Client: The target is an SRPBCC family protein from the Terrabacteria group: MVDFSYSTETDINASPQAIFDIVSDLTRHPELAGSDEIKSVTQAPAGAVKAGTQIHADETVVMGDGSTMDLTADSIVVTYDPPKSFSWIVNPALPEQVRRMQWWFNLSSQDGGTKVVHEVEIDWGDIQHEMLIGLRDNYEQIRAGVVRSGMDKTLENLQRIAGA
The starting nanobody, numbered sequentially like the target, is: QVQLQESGGGLEQPGGSLRLSCATSGVSFSRSLIGWYRQAPGKQRELVATFLLGGITKYADFVEGRFTISRDNAKNTVYLQMNGLRPEDTAVYYCHALVFGYSDKSGAEYWGQGTQVTVSS

In silico complex, binder last:
């Protein structure tokens, strides 16, 4: 059961293939992601991105006291359907975290350009970690706004990158 | 680097009070779930009380209104005021932090060394 979802969209004056090439290029995710905290992304295996490609992201989080913390995130590409759809599932760093957190870019032709839909779904599943249960039960009050804002910013970044 | 240091444990009588402190460094209260767990001999570690993001608090049912979590942002310290202590509250109490990245794509879990609370009968 999906516990949280969000969808945001924009129209971009570029072809679906041009946009697909940007969002599926994992090395561009630090530039693209609305968080501004992703420092680098690598993939395994090297070479062409495809379904099953593993994603490793290094992040630097700026803390409230000005100090920094280095974190990592791992994901797996699950949809690679150029020029229409690209998705990945996040594998959380902690055991027994969310069952499925999945992100998409879905593209369609529209009036000489592309309609880009950016989506997230979170299925928490049967988590047992008390702190994560607290986050799930209060997600709308705690995290949802930050996630929505970051996703909207990602589309702003994509417009900028695609227009360069 | 995240560091968590507990203090304030000790020996008390039933019905007594203790105040635990957790000095934190390298932790942002705006991006972290920070709180208290305890572990009694032979038992699994269990949540006592925590701050969630946004300043929301959560208490275990066994607390029954006896404990209060608080924080002093200027001192980077989280407190657990423990009143109405019972022998079953005897445990090592741990400060715990779960720190998130922006998109929930990453997180890290940190534990202090623990402080012993003993309630005699």
């Amino acid at each position: 059961m999906v516990d949280f979802s969000y969808s945001t969209e924009t129209d971009i004056n570029a072809s679906p293939q041009a946009i697909f090439d940007i969002v599926s290029d994992l090395t561009r995710h630090p530039e693209l992601a609305g968080s501004d905290e992703i420092k680098s992304v690598t993939q395994a295996p090297a070479g062409a991105v495809k379904a099953g490609t593993q994603i490793h992201a290094d992040e630097t989080v700026v803390m409230g006291d000005g100090s920094t913390m280095d974190l990592t995130a791992d994901s797996i590409v699950v949809t690679y359907d150029p020029p229409k759809s690209f998705s990945w599932i996040v594998n959380p760093a902690l055991p027994e975290q969310v069952r499925r957190m999945q992100w998409w870019f879905n593209l369609s032709s529209q009036d000489g350009g592309t309609k880009v839909v950016h989506e997230v779904e979170i299925d928490w599943g049967d988590i047992q970690h008390e702190m994560l249960i607290g986050l799930r039960d209060n997600y709308e009050q705690i995290r949802a706004g930050v996630v929505r804002s970051g996703m909207d910013k990602t589309l702003e970044n994509l417009q900028r990158i695609a227009g360069a | 680097q995240v560091q968590l240091q507990e203090s304030g444990g000790g020996l008390e009588q039933p019905g007594g009070s203790l105040r635990l402190s957790c000095a934190t460094s390298g932790v942002s209260f705006s991006r972290s779930l920070i709180g208290w767990y305890r572990q009694a001999p032979g038992k699994q570690r269990e949540l006592v009380a925590t701050f969630l993001l946004g300043g929301i608090t959560k208490y275990a049912d066994f607390v029954e209104g006896r404990f209060t979590i608080s924080r002093d942002n200027a001192k980077n310290t989280v407190y657990l005021q423990m009143n109405g202590l019972r022998p079953e509250d005897t445990a090592v109490y741990y400060c715990h932090a779960l720190v998130f990245g922006y998109s929930d794509k990453s997180g890290a879990e940190y534990w202090g060394q623990g402080t012993q609370v003993t309630v005699s009968s």

Consultant: All structures and binding changes here are computed, not measured.

Client: What about valine 27 to isoleucine with tyrosine 102 to tryptophan?

Consultant: The variant ranks worse. In CDR1, Val27 only grazes target Met63, whereas Tyr102 in CDR3 hydrogen-bonds to target Glu37, Arg143, Val146 and Gly150. Tryptophan may fit poorly there, but the variant's placement is too uncertain to tell.

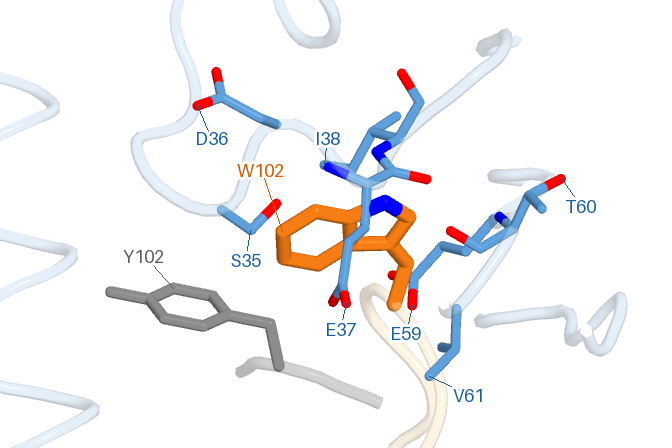
Tyrosine 102 to tryptophan, overlaid on the earlier pose near target Glu37 and Glu59, with the old side chain gray, the new orange and the target blue. Only one of the repeated predictions is pictured each time, with dashes for its possible hydrogen bonds; only those that persist from model to model count as bonds in the text.

Client: Aspartate 104 to threonine and lysine 105 to phenylalanine, in CDR3?

Consultant: Predicted binding is much stronger, making this the baseline. Position 104 trades a salt bridge with target Arg143 for hydrogen bonds to Glu59. Lys105 touches target Val90, while Phe105 nestles among Leu94, Met101, Trp124, Leu135 and Tyr139. That largely hydrophobic pocket plausibly prefers a ring to a charge, though either edit could contribute.

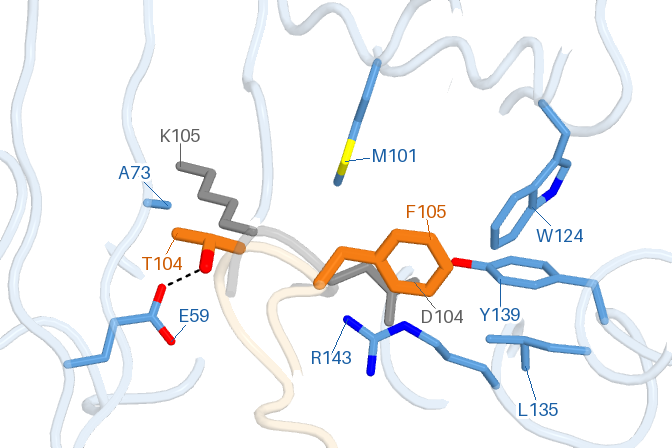
Threonine 104 and phenylalanine 105 as replacements, with target Glu59, Met101 and Tyr139.

Client: Valine 99 to leucine and serine 103 to proline?

Consultant: The calculation disfavors them. Leu99 keeps valine's contacts with target Met63 and Met69. Pro103 gives up hydrogen bonds to target Ser35 and Glu37 for nonpolar contacts, probably a poor exchange.

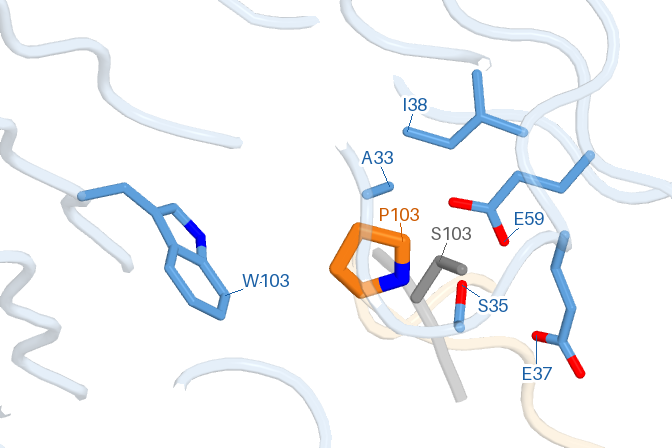
Serine 103 to proline, beside target Ser35 and Glu37.

Client: Phenylalanine 100 to leucine and tyrosine 102 to asparagine?

Consultant: This pair ranks far better and becomes the baseline. Leu100 still meets target Leu135 and swaps Leu94 for Arg143. Asn102 hydrogen-bonds to target Arg143 through its side chain, and both it and binder Ser103 gain backbone bonds to target Glu59. Smaller residues may let the loop settle against these charged partners.

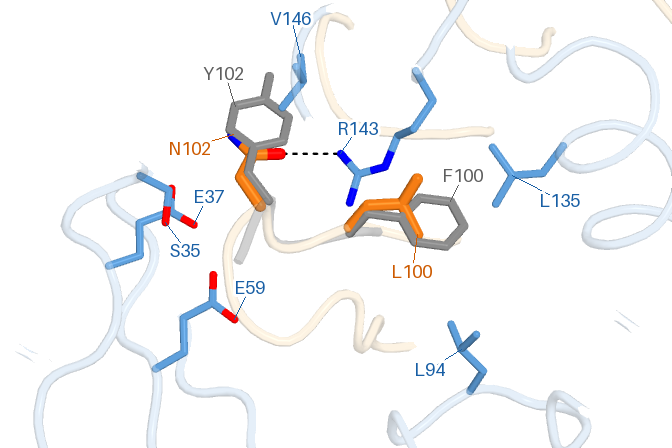
Tyrosine 102 to asparagine and phenylalanine 100 to leucine, with target Glu59, Leu135 and Arg143.

Client: Leucine 53 to proline, lysine 58 to arginine and histidine 96 to tyrosine?

Consultant: Together they are predicted to bind better, so the baseline takes all three. In CDR2, Pro53 keeps contact with target Ile142, while position 58 loses its salt bridge to Glu130 and rests against Gly134. Tyr96, like histidine, meets target Met131. These contacts don't readily explain the gain.

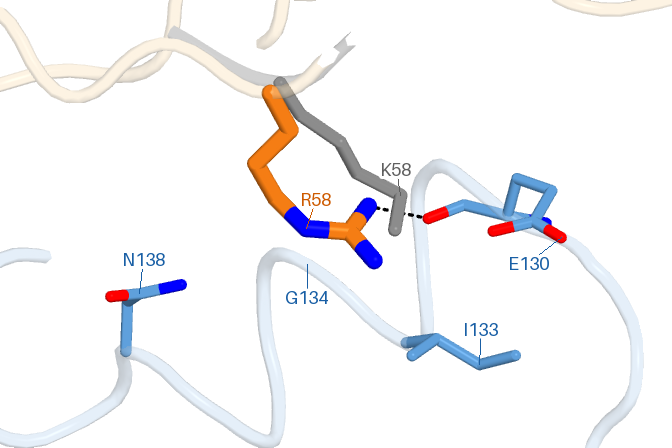
Lysine 58 to arginine, near target Glu130 and Gly134.

Client: Serine 103 to valine and glycine 107 to methionine?

Consultant: Predicted binding is much weaker. Val103 loses serine's hydrogen bonds to target Ser35, Glu37 and Glu59. Met107 reaches target Gln97 and Leu132 but forfeits glycine's backbone bond to Ala93. Greasy contacts apparently fail to replace the polar ones.

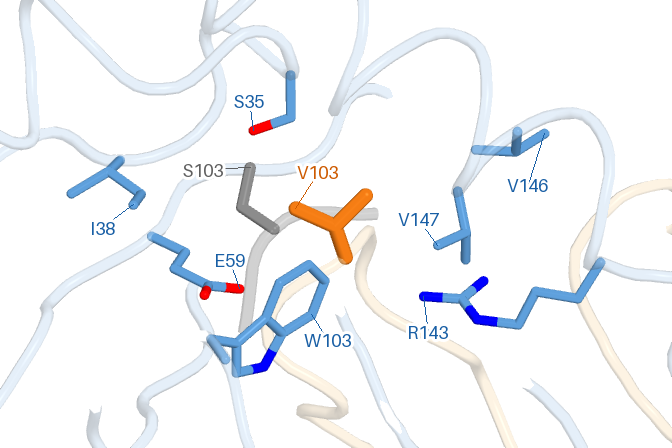
Serine 103 to valine, with target Ser35, Ile38 and Glu59.

Client: Serine 28 to alanine, leucine 100 to phenylalanine and glycine 101 to proline?

Consultant: The combination is strongly disfavored by the calculation. Position 28 stays peripheral, and Phe100 trades target Arg143 for Leu94. Pro101 adds contacts with target Val61 and Leu71, but binder Asn102 loses its bond to target Glu59, perhaps because proline constrains the loop.

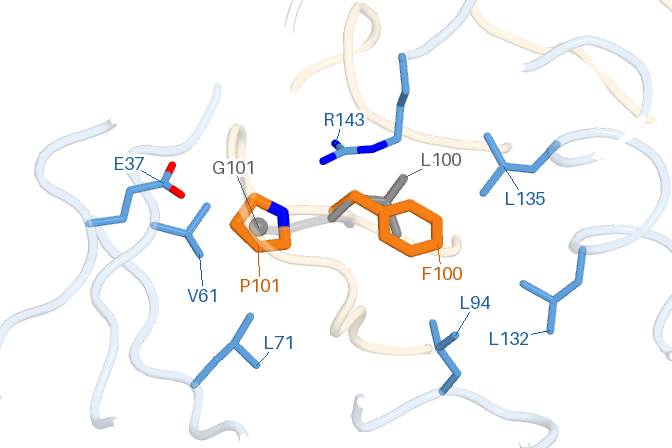
Glycine 101 to proline and leucine 100 to phenylalanine, near target Val61, Leu94 and Arg143.

Client: Asparagine 102 to lysine and serine 103 to proline?

Consultant: That ranks worse. Both positions lose their backbone bonds to target Glu59, and Pro103 cannot replace serine's hydroxyl at Ser35. Lysine forms no salt bridge despite touching target Glu37.

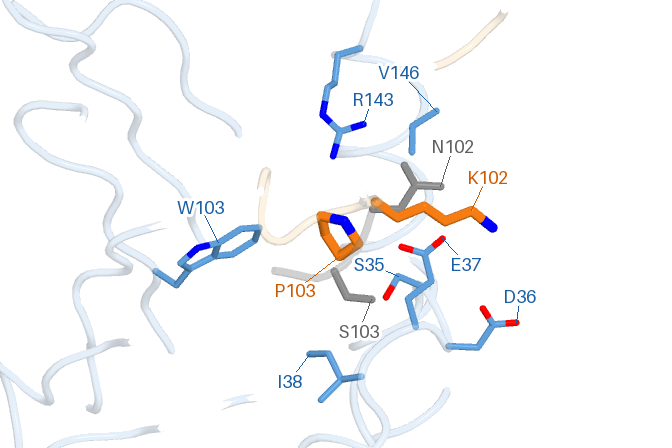
Asparagine 102 to lysine and serine 103 to proline, beside target Ser35, Glu37 and Arg143.

Client: Proline 53 to serine and serine 106 to glycine?

Consultant: The change is computed to be unfavorable. Ser53 still meets target Ile142. Gly106 lacks the hydroxyl that bonds to the backbone of target Thr72 and Ala93, which is the likelier cost.

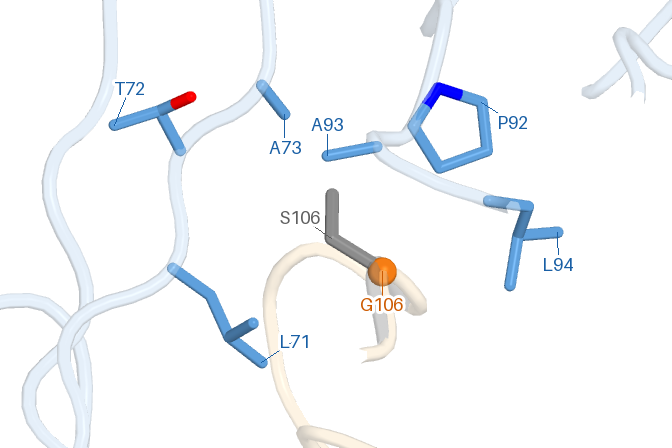
Serine 106 to glycine, near target Thr72 and Ala93.

Client: Arginine 31 to glutamate and serine 103 to histidine?

Consultant: This variant is predicted to bind worse. Reversing the CDR1 charge removes a salt bridge to target Glu37 and leaves Glu31 without a stable partner. His103 touches target Ala33 and Ile38 but loses serine's hydrogen bonds. Either loss could matter.

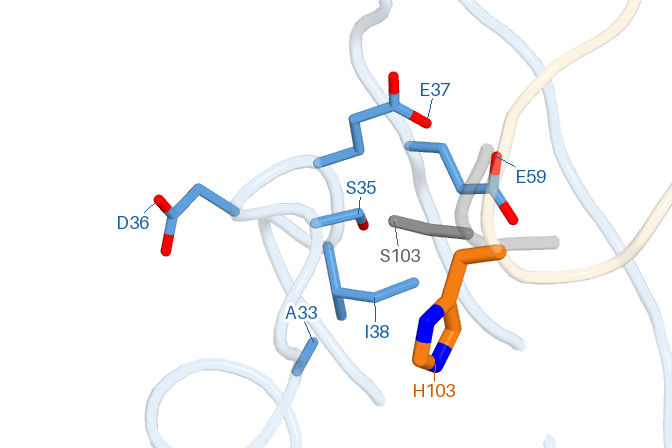
Serine 103 to histidine, with target Ala33 and Ile38.

Client: Tyrosine 96 to histidine, valine 99 to isoleucine and serine 103 to threonine?

Consultant: They rank far worse. Positions 96 and 99 keep their methionine partners on the target. Thr103 preserves the bond to target Ser35 but loses those to Glu37 and Glu59, suggesting that a hydroxyl is insufficient without the right shape.

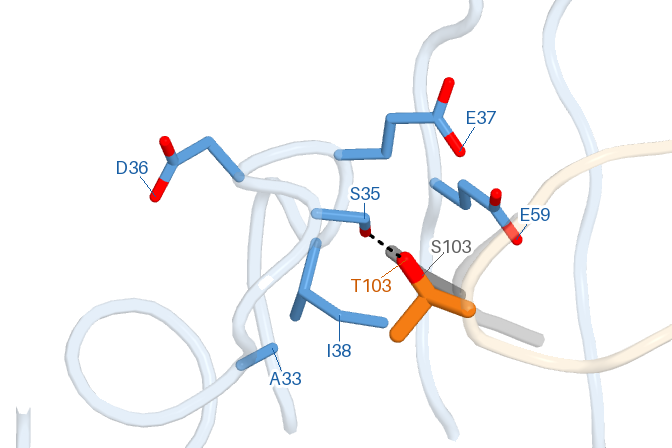
Serine 103 to threonine, beside target Ser35, Glu37 and Glu59.

Client: Leucine 52 to isoleucine and serine 103 to alanine?

Consultant: Predicted binding is weaker. Ile52 keeps target Gly134 and Ile142 and adds Asn138. Ala103 retains the backbone bond to target Glu59, but the hydroxyl's bonds to Ser35 and Glu37 vanish, which may explain the drop.

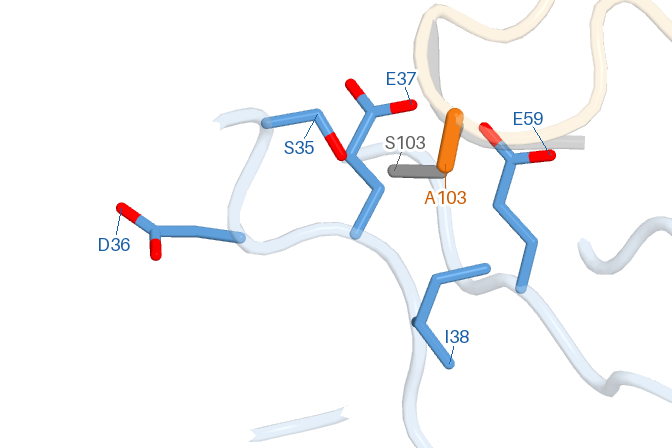
Serine 103 to alanine, among target Ser35, Glu37 and Glu59.

Client: Valine 99 to alanine and asparagine 102 to phenylalanine?

Consultant: The calculation strongly disfavors both together. Ala99 no longer reaches target Met63. Phe102 cannot make asparagine's side-chain bond to target Arg143, and binder positions 102 and 103 lose their hold on target Glu59.

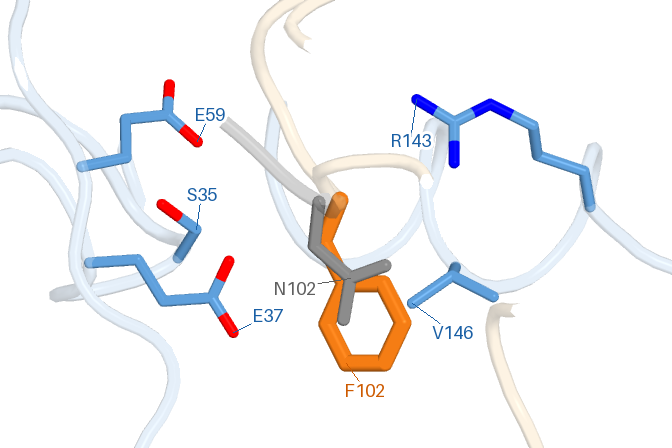
Asparagine 102 to phenylalanine, with target Glu59, Arg143 and Val146.

Client: Tyrosine 96 to aspartate and glycine 101 to phenylalanine?

Consultant: This ranks much worse. Asp96 hardly reaches target Met131, a poor partner for a charge. Phe101 spreads over target Val61, Met69 and Leu71, yet binder Asn102 loses its bond to target Glu59, so the bulk may displace the loop.

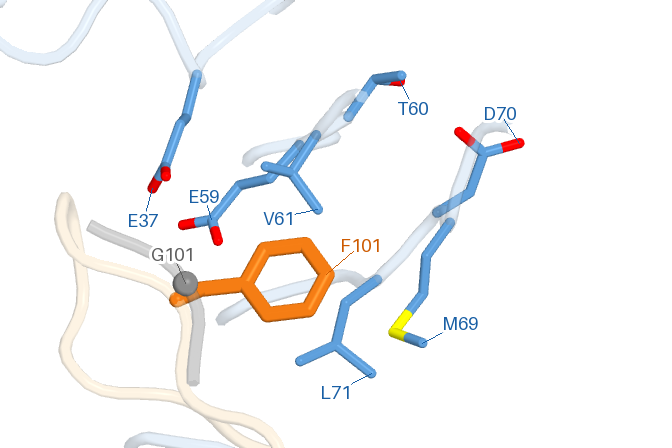
Glycine 101 to phenylalanine, against target Val61, Met69 and Leu71.

Client: Leucine 33 to phenylalanine and asparagine 102 to serine?

Consultant: The pair is predicted to bind far worse. In CDR1, Phe33 keeps target Met131 and Leu135. Ser102 bonds to target Glu37 instead of Arg143, and binder Leu100 also loses that arginine. Smallness alone seems insufficient at 102, although the ring at 33 may share responsibility.

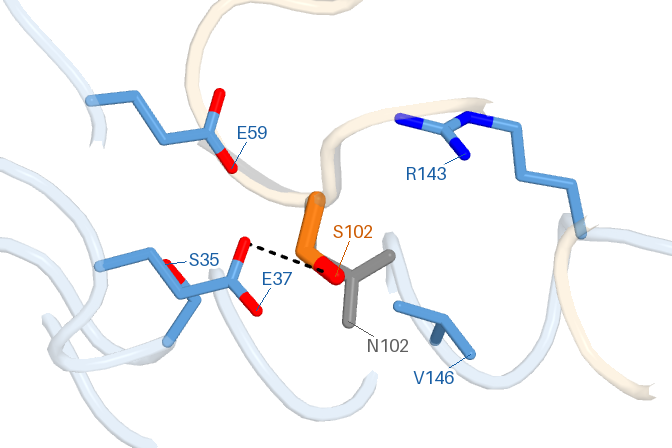
Asparagine 102 to serine, near target Glu37 and Arg143.

Client: Leucine 52 to isoleucine and tyrosine 96 to serine?

Consultant: These are computed to be unfavorable. Ile52 shifts from target Gly134 to Asn138, and Ser96 only brushes Met131, probably leaving it less covered. Binder Asn102 also loses its bond to target Arg143.

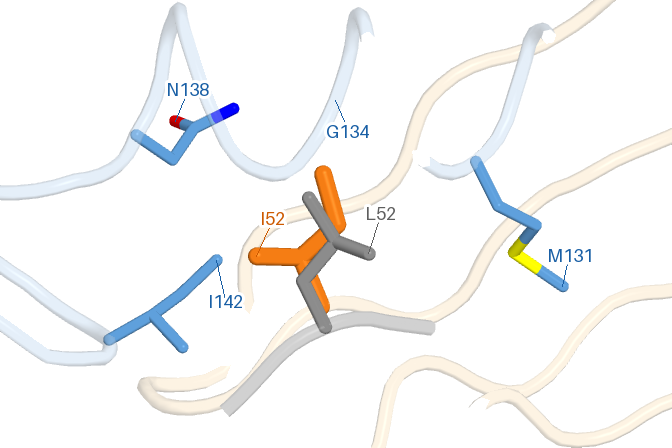
Leucine 52 to isoleucine, with target Gly134, Asn138 and Ile142.

Client: Isoleucine 56 to glutamine, valine 99 to glycine and alanine 108 to leucine?

Consultant: Predicted binding is far weaker. Gln56 loses target Ile142, Gly99 loses Met63, and Leu108 leaves Met69. The binder shifts, bringing its Arg31 near the like charge of target Arg143. Lost hydrophobic contacts may be what unseats it.

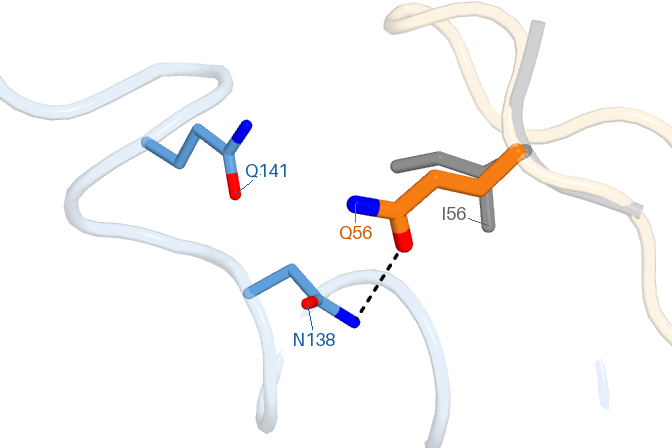
Isoleucine 56 to glutamine near target Asn138 and Gln141, with the old binder overlaid on the new pose.

Client: Which design ranks best overall?

Consultant: The baseline carrying Pro53, Arg58, Tyr96, Leu100, Asn102, Thr104 and Phe105 ranks far better than the start, with a confidently predicted interface: QVQLQESGGGLEQPGGSLRLSCATSGVSFSRSLIGWYRQAPGKQRELVATFLPGGITRYADFVEGRFTISRDNAKNTVYLQMNGLRPEDTAVYYCYALVLGNSTFSGAEYWGQGTQVTVSS

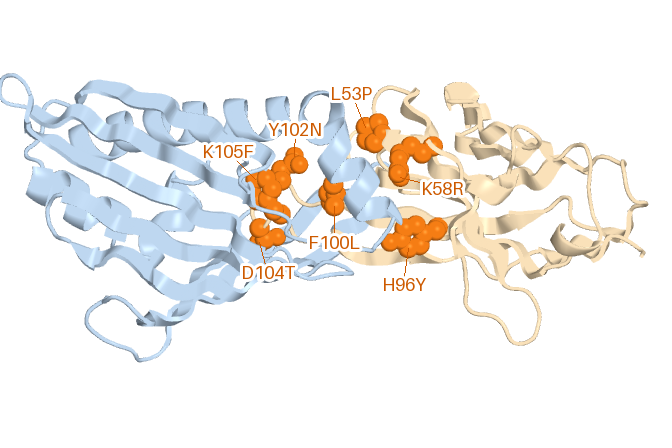
The final complex, target pale blue and binder pale orange, with changed side chains as orange spheres.

Client: What does this target want from a binder?

Consultant: The predictions favor a CDR3 that pairs compact hydrogen-bonding residues with a hydrophobic anchor, though edits always come in groups, so individual roles are inferred. Binder Asn102, Ser103 and Thr104 engage target Ser35, Glu37, Glu59 and Arg143, while binder Ser106 and Gly107 hold the target backbone around Ala93. Binder Phe105 supplies the anchor, finally lying against target Met101, Trp103 and Val147.

Around that core, they favor nonpolar cover: binder Leu33, Tyr96 and Leu100 over target Met131 and Leu135, binder Val99 between target Met63 and Met69, and binder Leu52, Pro53 and Ile56 on target Ile142. A positive charge at binder position 31 suits target Glu37.

Avoid replacing the binder's Ser103 or its glycines at 101 and 107, putting bulky residues at 102, or shrinking 96 and 99. Extra contacts tend to be disfavored when the loop's hydrogen bonds are lost in exchange.